# Tuning a nanobody against dynein light chain roadblock-type 2

The target is dynein light chain roadblock-type 2 from Caligus: MMLVEEMEEKFNRIVSHTRNEDVLGGLIIDEEGSVIKSSLDNKLTETYADFLAELVGSARKLFKNIEDDVTFLRYSTKKFNVMIALDKNFLFIVLTSSYIVASN

The starting nanobody, numbered sequentially along its chain, is: EVQLVESGGGLVQPGGSLRLSCAASGFDFDFYHMSWVRQAPGKGLEWVSYINAFTGTTNYADSVKGRFTISRDNSKNTLYLQMNSLRAEDTASYYCARIEVFSGGPDVWGQGTLVTVSS

This is the structural model for those sequences.
Amino acid sequence: MMLVEEMEEKFNRIVSHTRNEDVLGGLIIDEEGSVIKSSLDNKLTETYADFLAELVGSARKLFKNIEDDVTFLRYSTKKFNVMIALDKNFLFIVLTSSYIVASN
Amino acid sequence: EVQLVESGGGLVQPGGSLRLSCAASGFDFDFYHMSWVRQAPGKGLEWVSYINAFTGTTNYADSVKGRFTISRDNSKNTLYLQMNSLRAEDTASYYCARIEVFSGGPDVWGQGTLVTVSS
């Protein structure tokens, strides 16, 4: 099992690739949804960990039968961007702000 | 279980310096943005400074720019506020605050540490 300090270093490298985006927080979980580290309160952490582990698991199924795997997932909402980097059995999740310029 | 404990306050003369510390426990400190907030006697809360947990970006209230420096040591789960060139109007209780991701505002804060700037 990877040490927490090693996980922190990998998380920070992923953050460095989000230049020009406002980083709001993050989550480190294993592929089963077990929480390693979180920027969210305990209730939200459990919910997000479960859903994101399931989401990633579903995405990985699409490529398993061609001996390929998902390495990165990104999706956006009106308020947030979610970036998920996969490294072996861990998910490194970075939340950034979706800044919407109002046209008023 | 989640706790923030401020320390380092005291009596100091105008022009002096103090360093405040905030010891964090019960949560993943290095994953949380942090702020300092102060309350002068008989006044409301005033935001002082902010530090982003991931980018290291800092911001300061105009009243303290150039005099105060926020920093953190994630290996010690500790937030700092270096206060230089202190003035009488800096007299306040200083609180460190944990910033909630979605609201962008404080969700946990400590008991505060009193700073008195007096001749």

All structures and effects on binding described here are computed, not measured, and reflect how a structure prediction model judges the interface.

## Candidate 1: F31->W

With F31->W, the baseline, at this point the starting design, is predicted to remain the better binder. F31 in CDR1 lies against target F11, G26, L27, I28, K37, S38 and S39, with a backbone hydrogen bond to S39. The variant cannot be placed reliably, so there are no new contacts to explain the loss. The larger indole may be hard to accommodate in this particular sequence background.

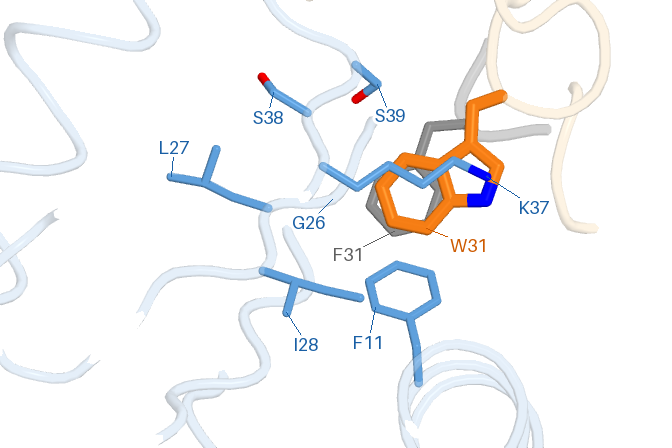
F31->W beside target F11, I28 and K37, with the old side chain gray, the new one orange and target residues blue. These views use one predicted model apiece and draw its polar contacts as dashes; the text counts only contacts that most of the models share.

## Candidate 2: D30->S

In the model, D30->S seems to hurt binding. D30 in CDR1 forms a salt bridge with target K37 but also sits near the negative charge of target E8. Serine would remove both the attraction and the repulsion, and its pose is uncertain. The salt bridge is probably worth more than the repulsion costs, and D30 stays.

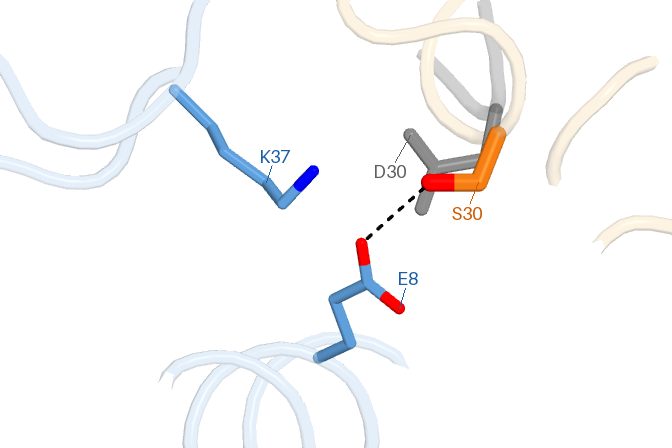
D30->S with target E8 and K37.

## Candidate 3: N52->H and F54->Y

Together, N52->H and F54->Y are predicted to reduce affinity sharply. In CDR2, N52 hydrogen bonds to the backbone of target V23, while F54 rests on target F11, V15, V23 and G25. No dependable complex emerges for the variant. Histidine may miss the backbone bond, or the tyrosine hydroxyl may suit the apolar patch poorly; the effects cannot be separated.

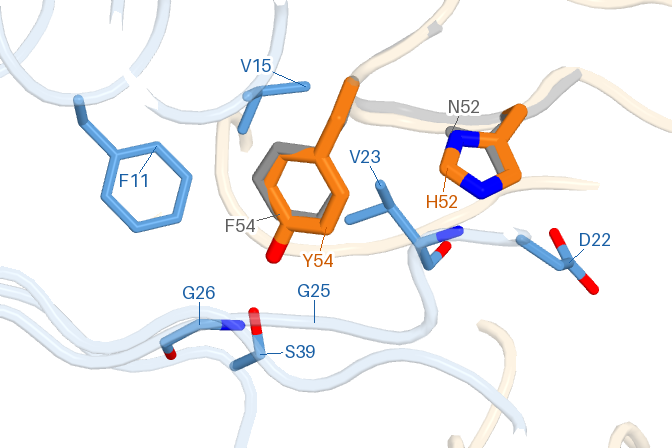
N52->H and F54->Y laid onto the baseline pose, near target F11, V15, D22 and V23.

## Candidate 4: F31->K and F54->G

With F31->K and F54->G, interaction with the target is expected to be disfavoured. Both binder phenylalanines touch target F11 and the strand residues around it. One becomes a flexible cation, the other loses its side chain, and the model no longer settles on a binding mode. Lost aromatic packing is a plausible cause, though neither change can be blamed individually.

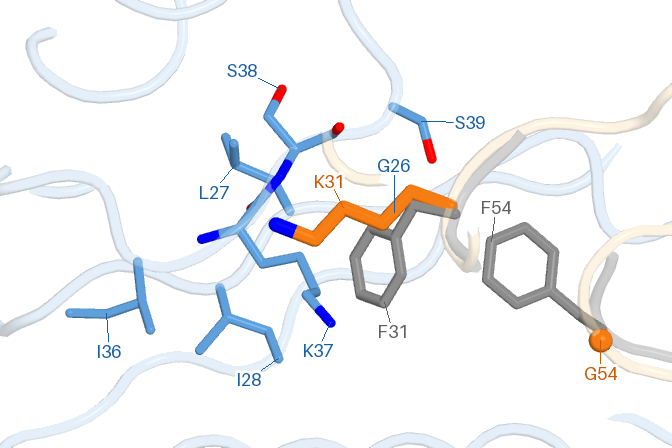
F31->K and F54->G superposed on the baseline pose, with target I28, I36 and K37.

## Candidate 5: F54->W

If F54->W is made, the baseline is predicted to be much the better binder. Tryptophan keeps an aromatic ring where binder F54 meets target F11, V15, V23 and G25, yet gives no convincing pose. This patch, where helix meets strand, may have room for a phenyl ring and little more.

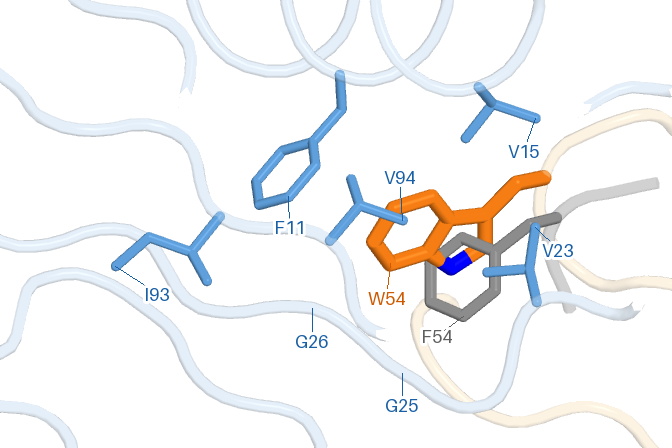
F54->W among target F11, V15, V23 and G25.

## Candidate 6: F102->V

F102->V appears to weaken the modelled binding. F102 in CDR3 reaches a hydrophobic cluster of target L40, L44, Y48 and F80. The variant's placement is unresolved, but a short, branched valine probably cannot span the same surface. The starting design remains the baseline.

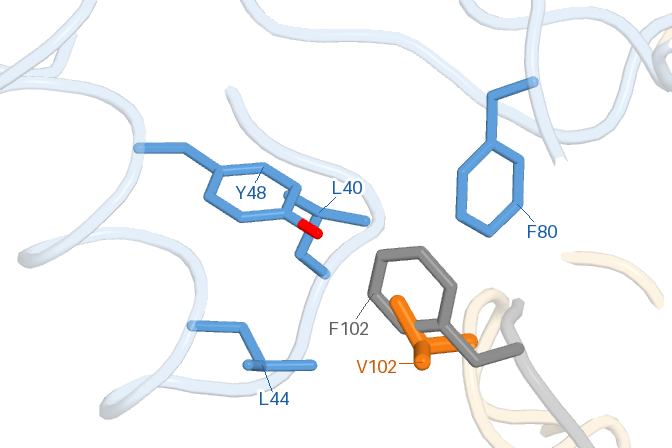
F102->V facing target L40, L44, Y48 and F80.

## Candidate 7: H33->N

H33->N is computed to be a strongly affinity-enhancing change, and it becomes the baseline. H33 in CDR1 hydrogen bonds to the backbone of target V23 and L24 and leans against L24. N33 keeps only the bond to V23, so the contacts alone do not explain the gain. Perhaps the smaller amide meets the strand with less strain than the imidazole does.

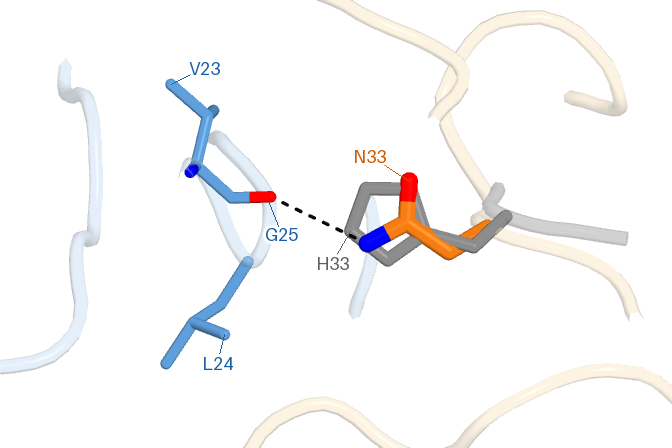
H33->N alongside target V23, L24 and G25.

## Candidate 8: F31->Y

Under F31->Y, the predicted interaction is strongly disfavoured. Binder F31 still occupies the site formed by target F11, G26 to I28 and K37 to S39, whereas the tyrosine variant finds no secure placement. The only addition is a hydroxyl at the ring tip, which may be buried without a hydrogen-bonding partner.

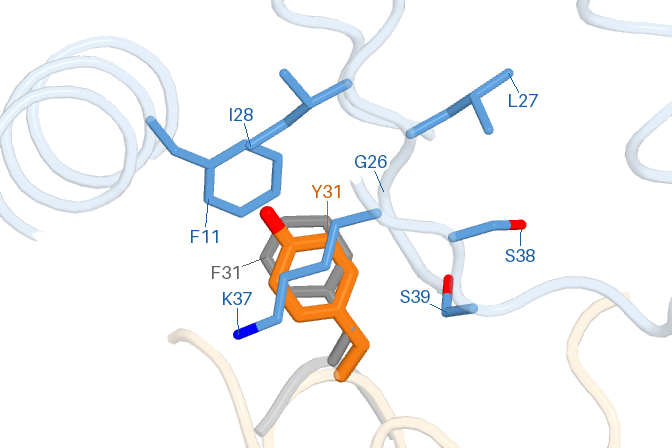
F31->Y with target F11, G26, I28 and S39.

## Candidate 9: V101->P and F102->Y

With V101->P and F102->Y in CDR3, the baseline is expected to remain the better binder. P101 keeps valine's contacts with target L24 and S39 but loses L40. Binder Y102 retains target L40, L44, Y48 and F80, adds L95 and hydrogen bonds to Y48. The added contacts bring no net benefit; proline's rigidity, the lost packing or the cost of desolvating the hydroxyl could each be responsible.

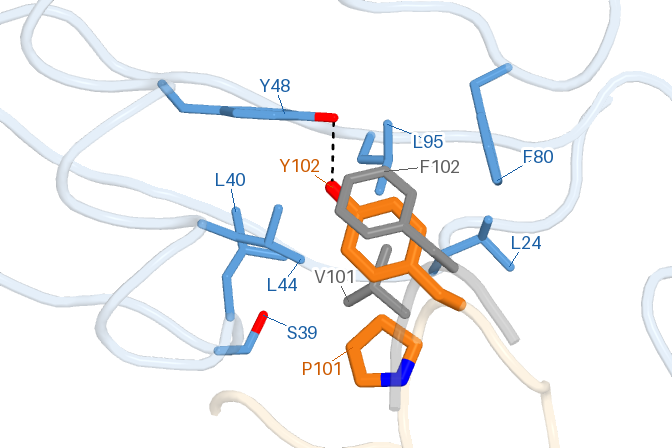
V101->P and F102->Y near target L24, L40, Y48 and L95.

## Candidate 10: N33->G

N33->G seems to hurt predicted binding badly. Glycine has no side chain to replace the bond from binder N33 to the backbone of target V23, and the complex becomes uncertain. Asparagine's advantage over histidine is therefore unlikely to be smallness alone. The position seems to need a compact polar group, and glycine may also loosen the loop.

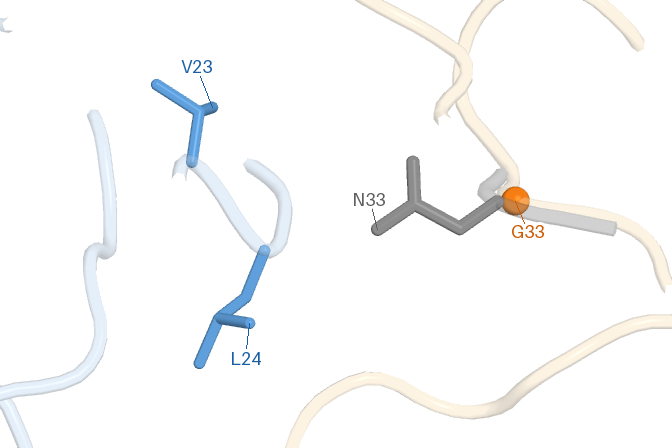
N33->G next to target V23 and L24.

## Candidate 11: F31->K

On its own, F31->K is predicted to lower affinity greatly. The binder gives up the ring that covers target F11 and the neighbouring strands, and no trustworthy pose remains. Binder F54 is intact this time, so lysine is sufficient to do harm on this baseline, presumably by putting charge where a flat, apolar face fits.

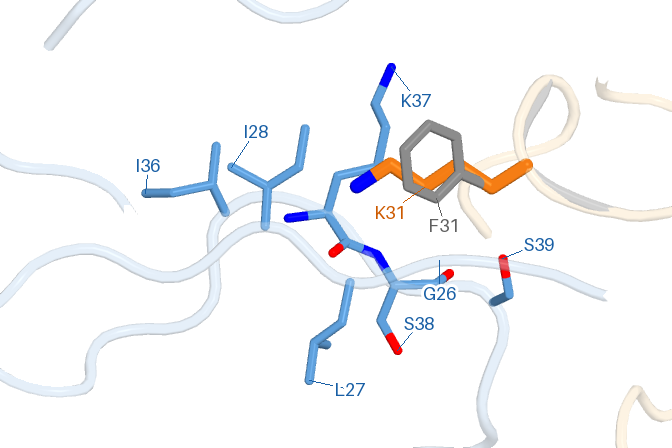
F31->K overlaid on the baseline pose, with target G26, I28, K37 and S39.

## Candidate 12: F31->W

With F31->W, now in the presence of binder N33, the modelled interaction is favoured, and the change is carried forward. W31 keeps phenylalanine's packing against target F11, G26, L27, I28, K37 and S38, and the backbone bond to S39. Packing on target S39 disappears, as does the bond from binder D28 to the backbone of target S38.

These contacts do not account for the gain, though the indole may fill the site more fully. The same change is unfavourable in candidate 1, and the only difference is at binder position 33, which suggests that the two positions are coupled.

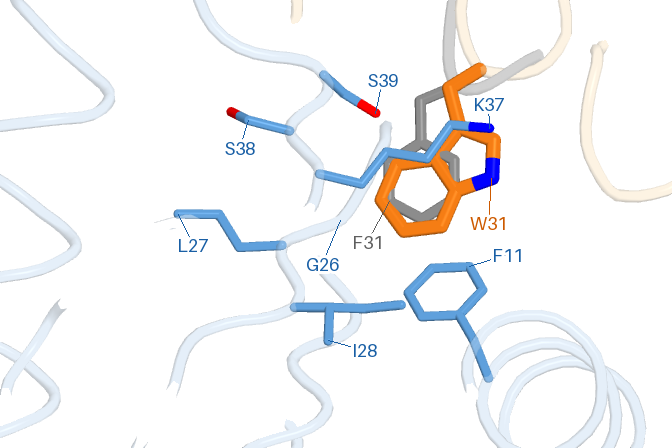
F31->W against target F11, L27, I28 and S38.

## Candidate 13: D28->W

If D28->W goes in, the baseline is predicted to be outperformed, so W28 is kept. By now D28 in CDR1 merely rests against target K37. Tryptophan extends along target I36, K37 and S38. A broad ring lying over this strand plausibly offers more than an aspartate that has already lost its hydrogen bond.

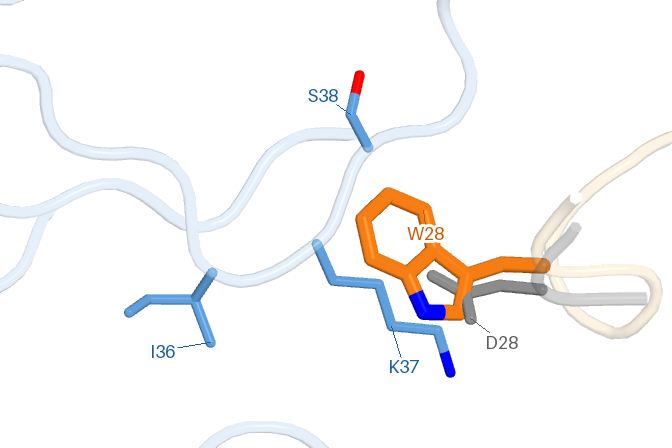
D28->W along target I36, K37 and S38.

## Candidate 14: V101->R

V101->R looks very damaging to computed binding. Binder V101 nestles against target L24, S39 and L40, and with arginine the model cannot position the nanobody with any certainty. A long, charged side chain is probably a poor match for a site flanked by leucines.

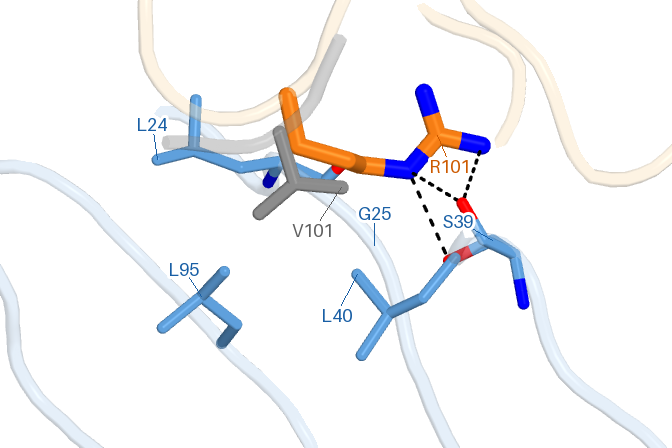
V101->R with target L24, S39, L40 and L95.

## Candidate 15: V101->W

V101->W is predicted to be a strongly affinity-reducing change. W101 keeps target L24 and L40, gives up S39 and reaches G25 and L95. The effects spread to CDR1: binder W31 gains packing on target S39 but loses its backbone bond there, and binder Y32 loses its bond to the S39 backbone too. The extra bulk seems to disturb the neighbouring loop, and V101 stays.

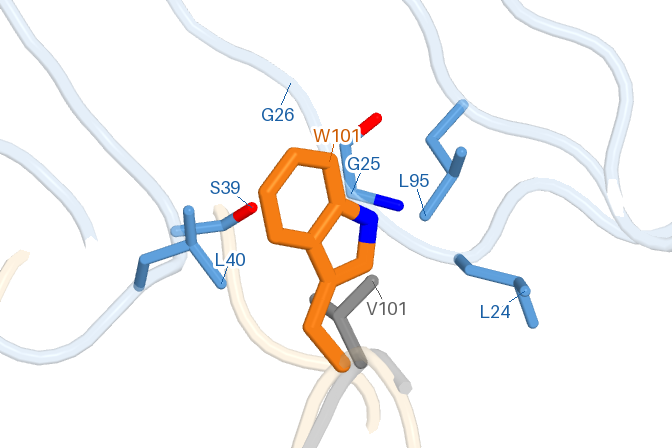
V101->W among target L24, G25, L40 and L95.

## Candidate 16: Y32->N and G104->R

With Y32->N and G104->R, interaction is expected to be favoured, and both join the baseline. In CDR1, Y32 touches target S39 and bonds to the backbone of S39 and L40; N32 keeps just the S39 bond. In CDR3, G104 has no persistent contact, while R104 lies on target L24 and hydrogen bonds to S97. Arginine's aliphatic stem and polar tip suit that pairing, but neither change is tested alone, so the credit cannot be assigned.

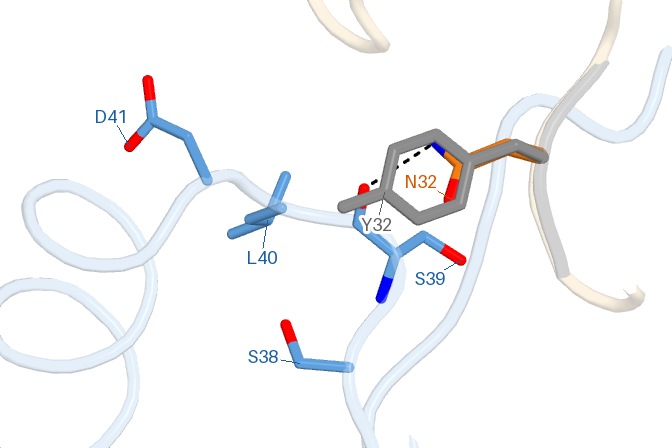
Y32->N beside target S38, S39, L40 and D41.

## Candidate 17: T55->S and F102->Y

If T55->S and F102->Y are made, the baseline is predicted to be the better binder by far. In CDR2, T55 touches target V23, while serine, a methyl group smaller, holds no lasting contact. Binder F102 here contacts target L40, Y48 and F80; tyrosine exchanges L40 for L44 and hydrogen bonds to Y48. Either loss of apolar packing could matter. As in candidate 9, Y102 comes with another change, so its own effect is unknown.

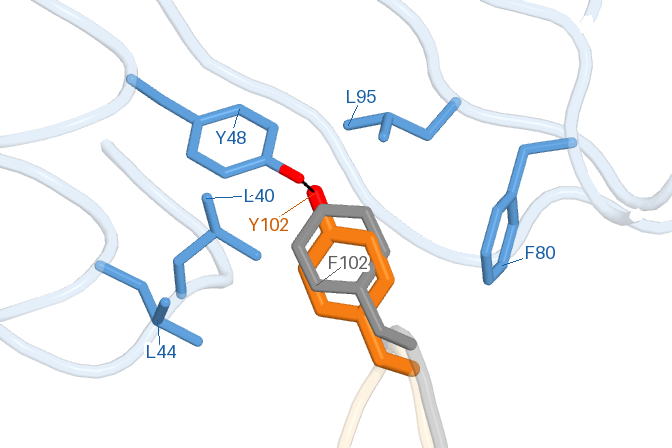
F102->Y with target L40, L44, Y48 and F80.

## The final design

The best design carries D28->W, F31->W, Y32->N, H33->N and G104->R. It is predicted to bind far better than the start, and its interface is modelled with confidence.

Its sequence is: EVQLVESGGGLVQPGGSLRLSCAASGFWFDWNNMSWVRQAPGKGLEWVSYINAFTGTTNYADSVKGRFTISRDNSKNTLYLQMNSLRAEDTASYYCARIEVFSRGPDVWGQGTLVTVSS

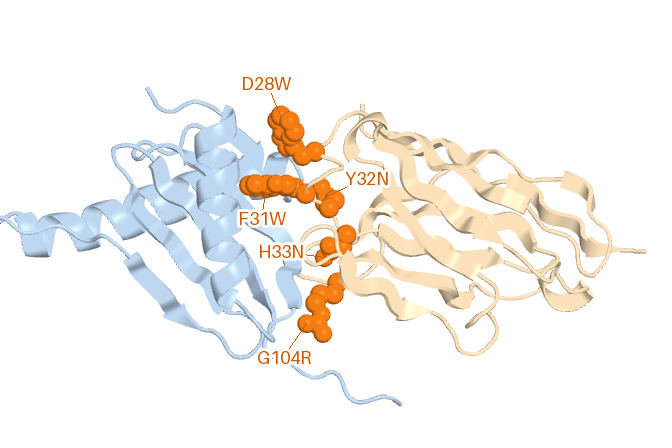
The final complex, with the target pale blue, the binder pale orange and side chains that differ from the start as orange spheres.

## What this target wants from a binder

The predictions favour aromatic packing around target F11, supported by small polar side chains that bond to the target backbone. Binder position 31 prefers tryptophan when N33 is present and phenylalanine alongside H33; tyrosine and lysine fare poorly. Position 54 does best with phenylalanine, and tryptophan appears too large. Asparagines at 33 and 52 engage the backbone of target V23, with N52 also bonding to target D22 in the final model, while N32 engages the backbone of target S39.

Around target K37, the predictions favour a broad ring at binder position 28 and the salt-bridging aspartate at 30. In CDR3 they favour a compact valine at 101 and phenylalanine at 102, the latter against target L40, Y48 and F80. Binder R104 extends the interface to target S97, though it is supported only in combination with N32, and binder T55 retains its contact with target V23.

The changes to avoid, on these predictions, are positive charge at binder positions 31 or 101, extra bulk at 54 or 101, and trimming 33 to glycine or 102 to valine. Added contacts do not guarantee better predicted binding, and a rejected change can deserve another look once a neighbour has changed.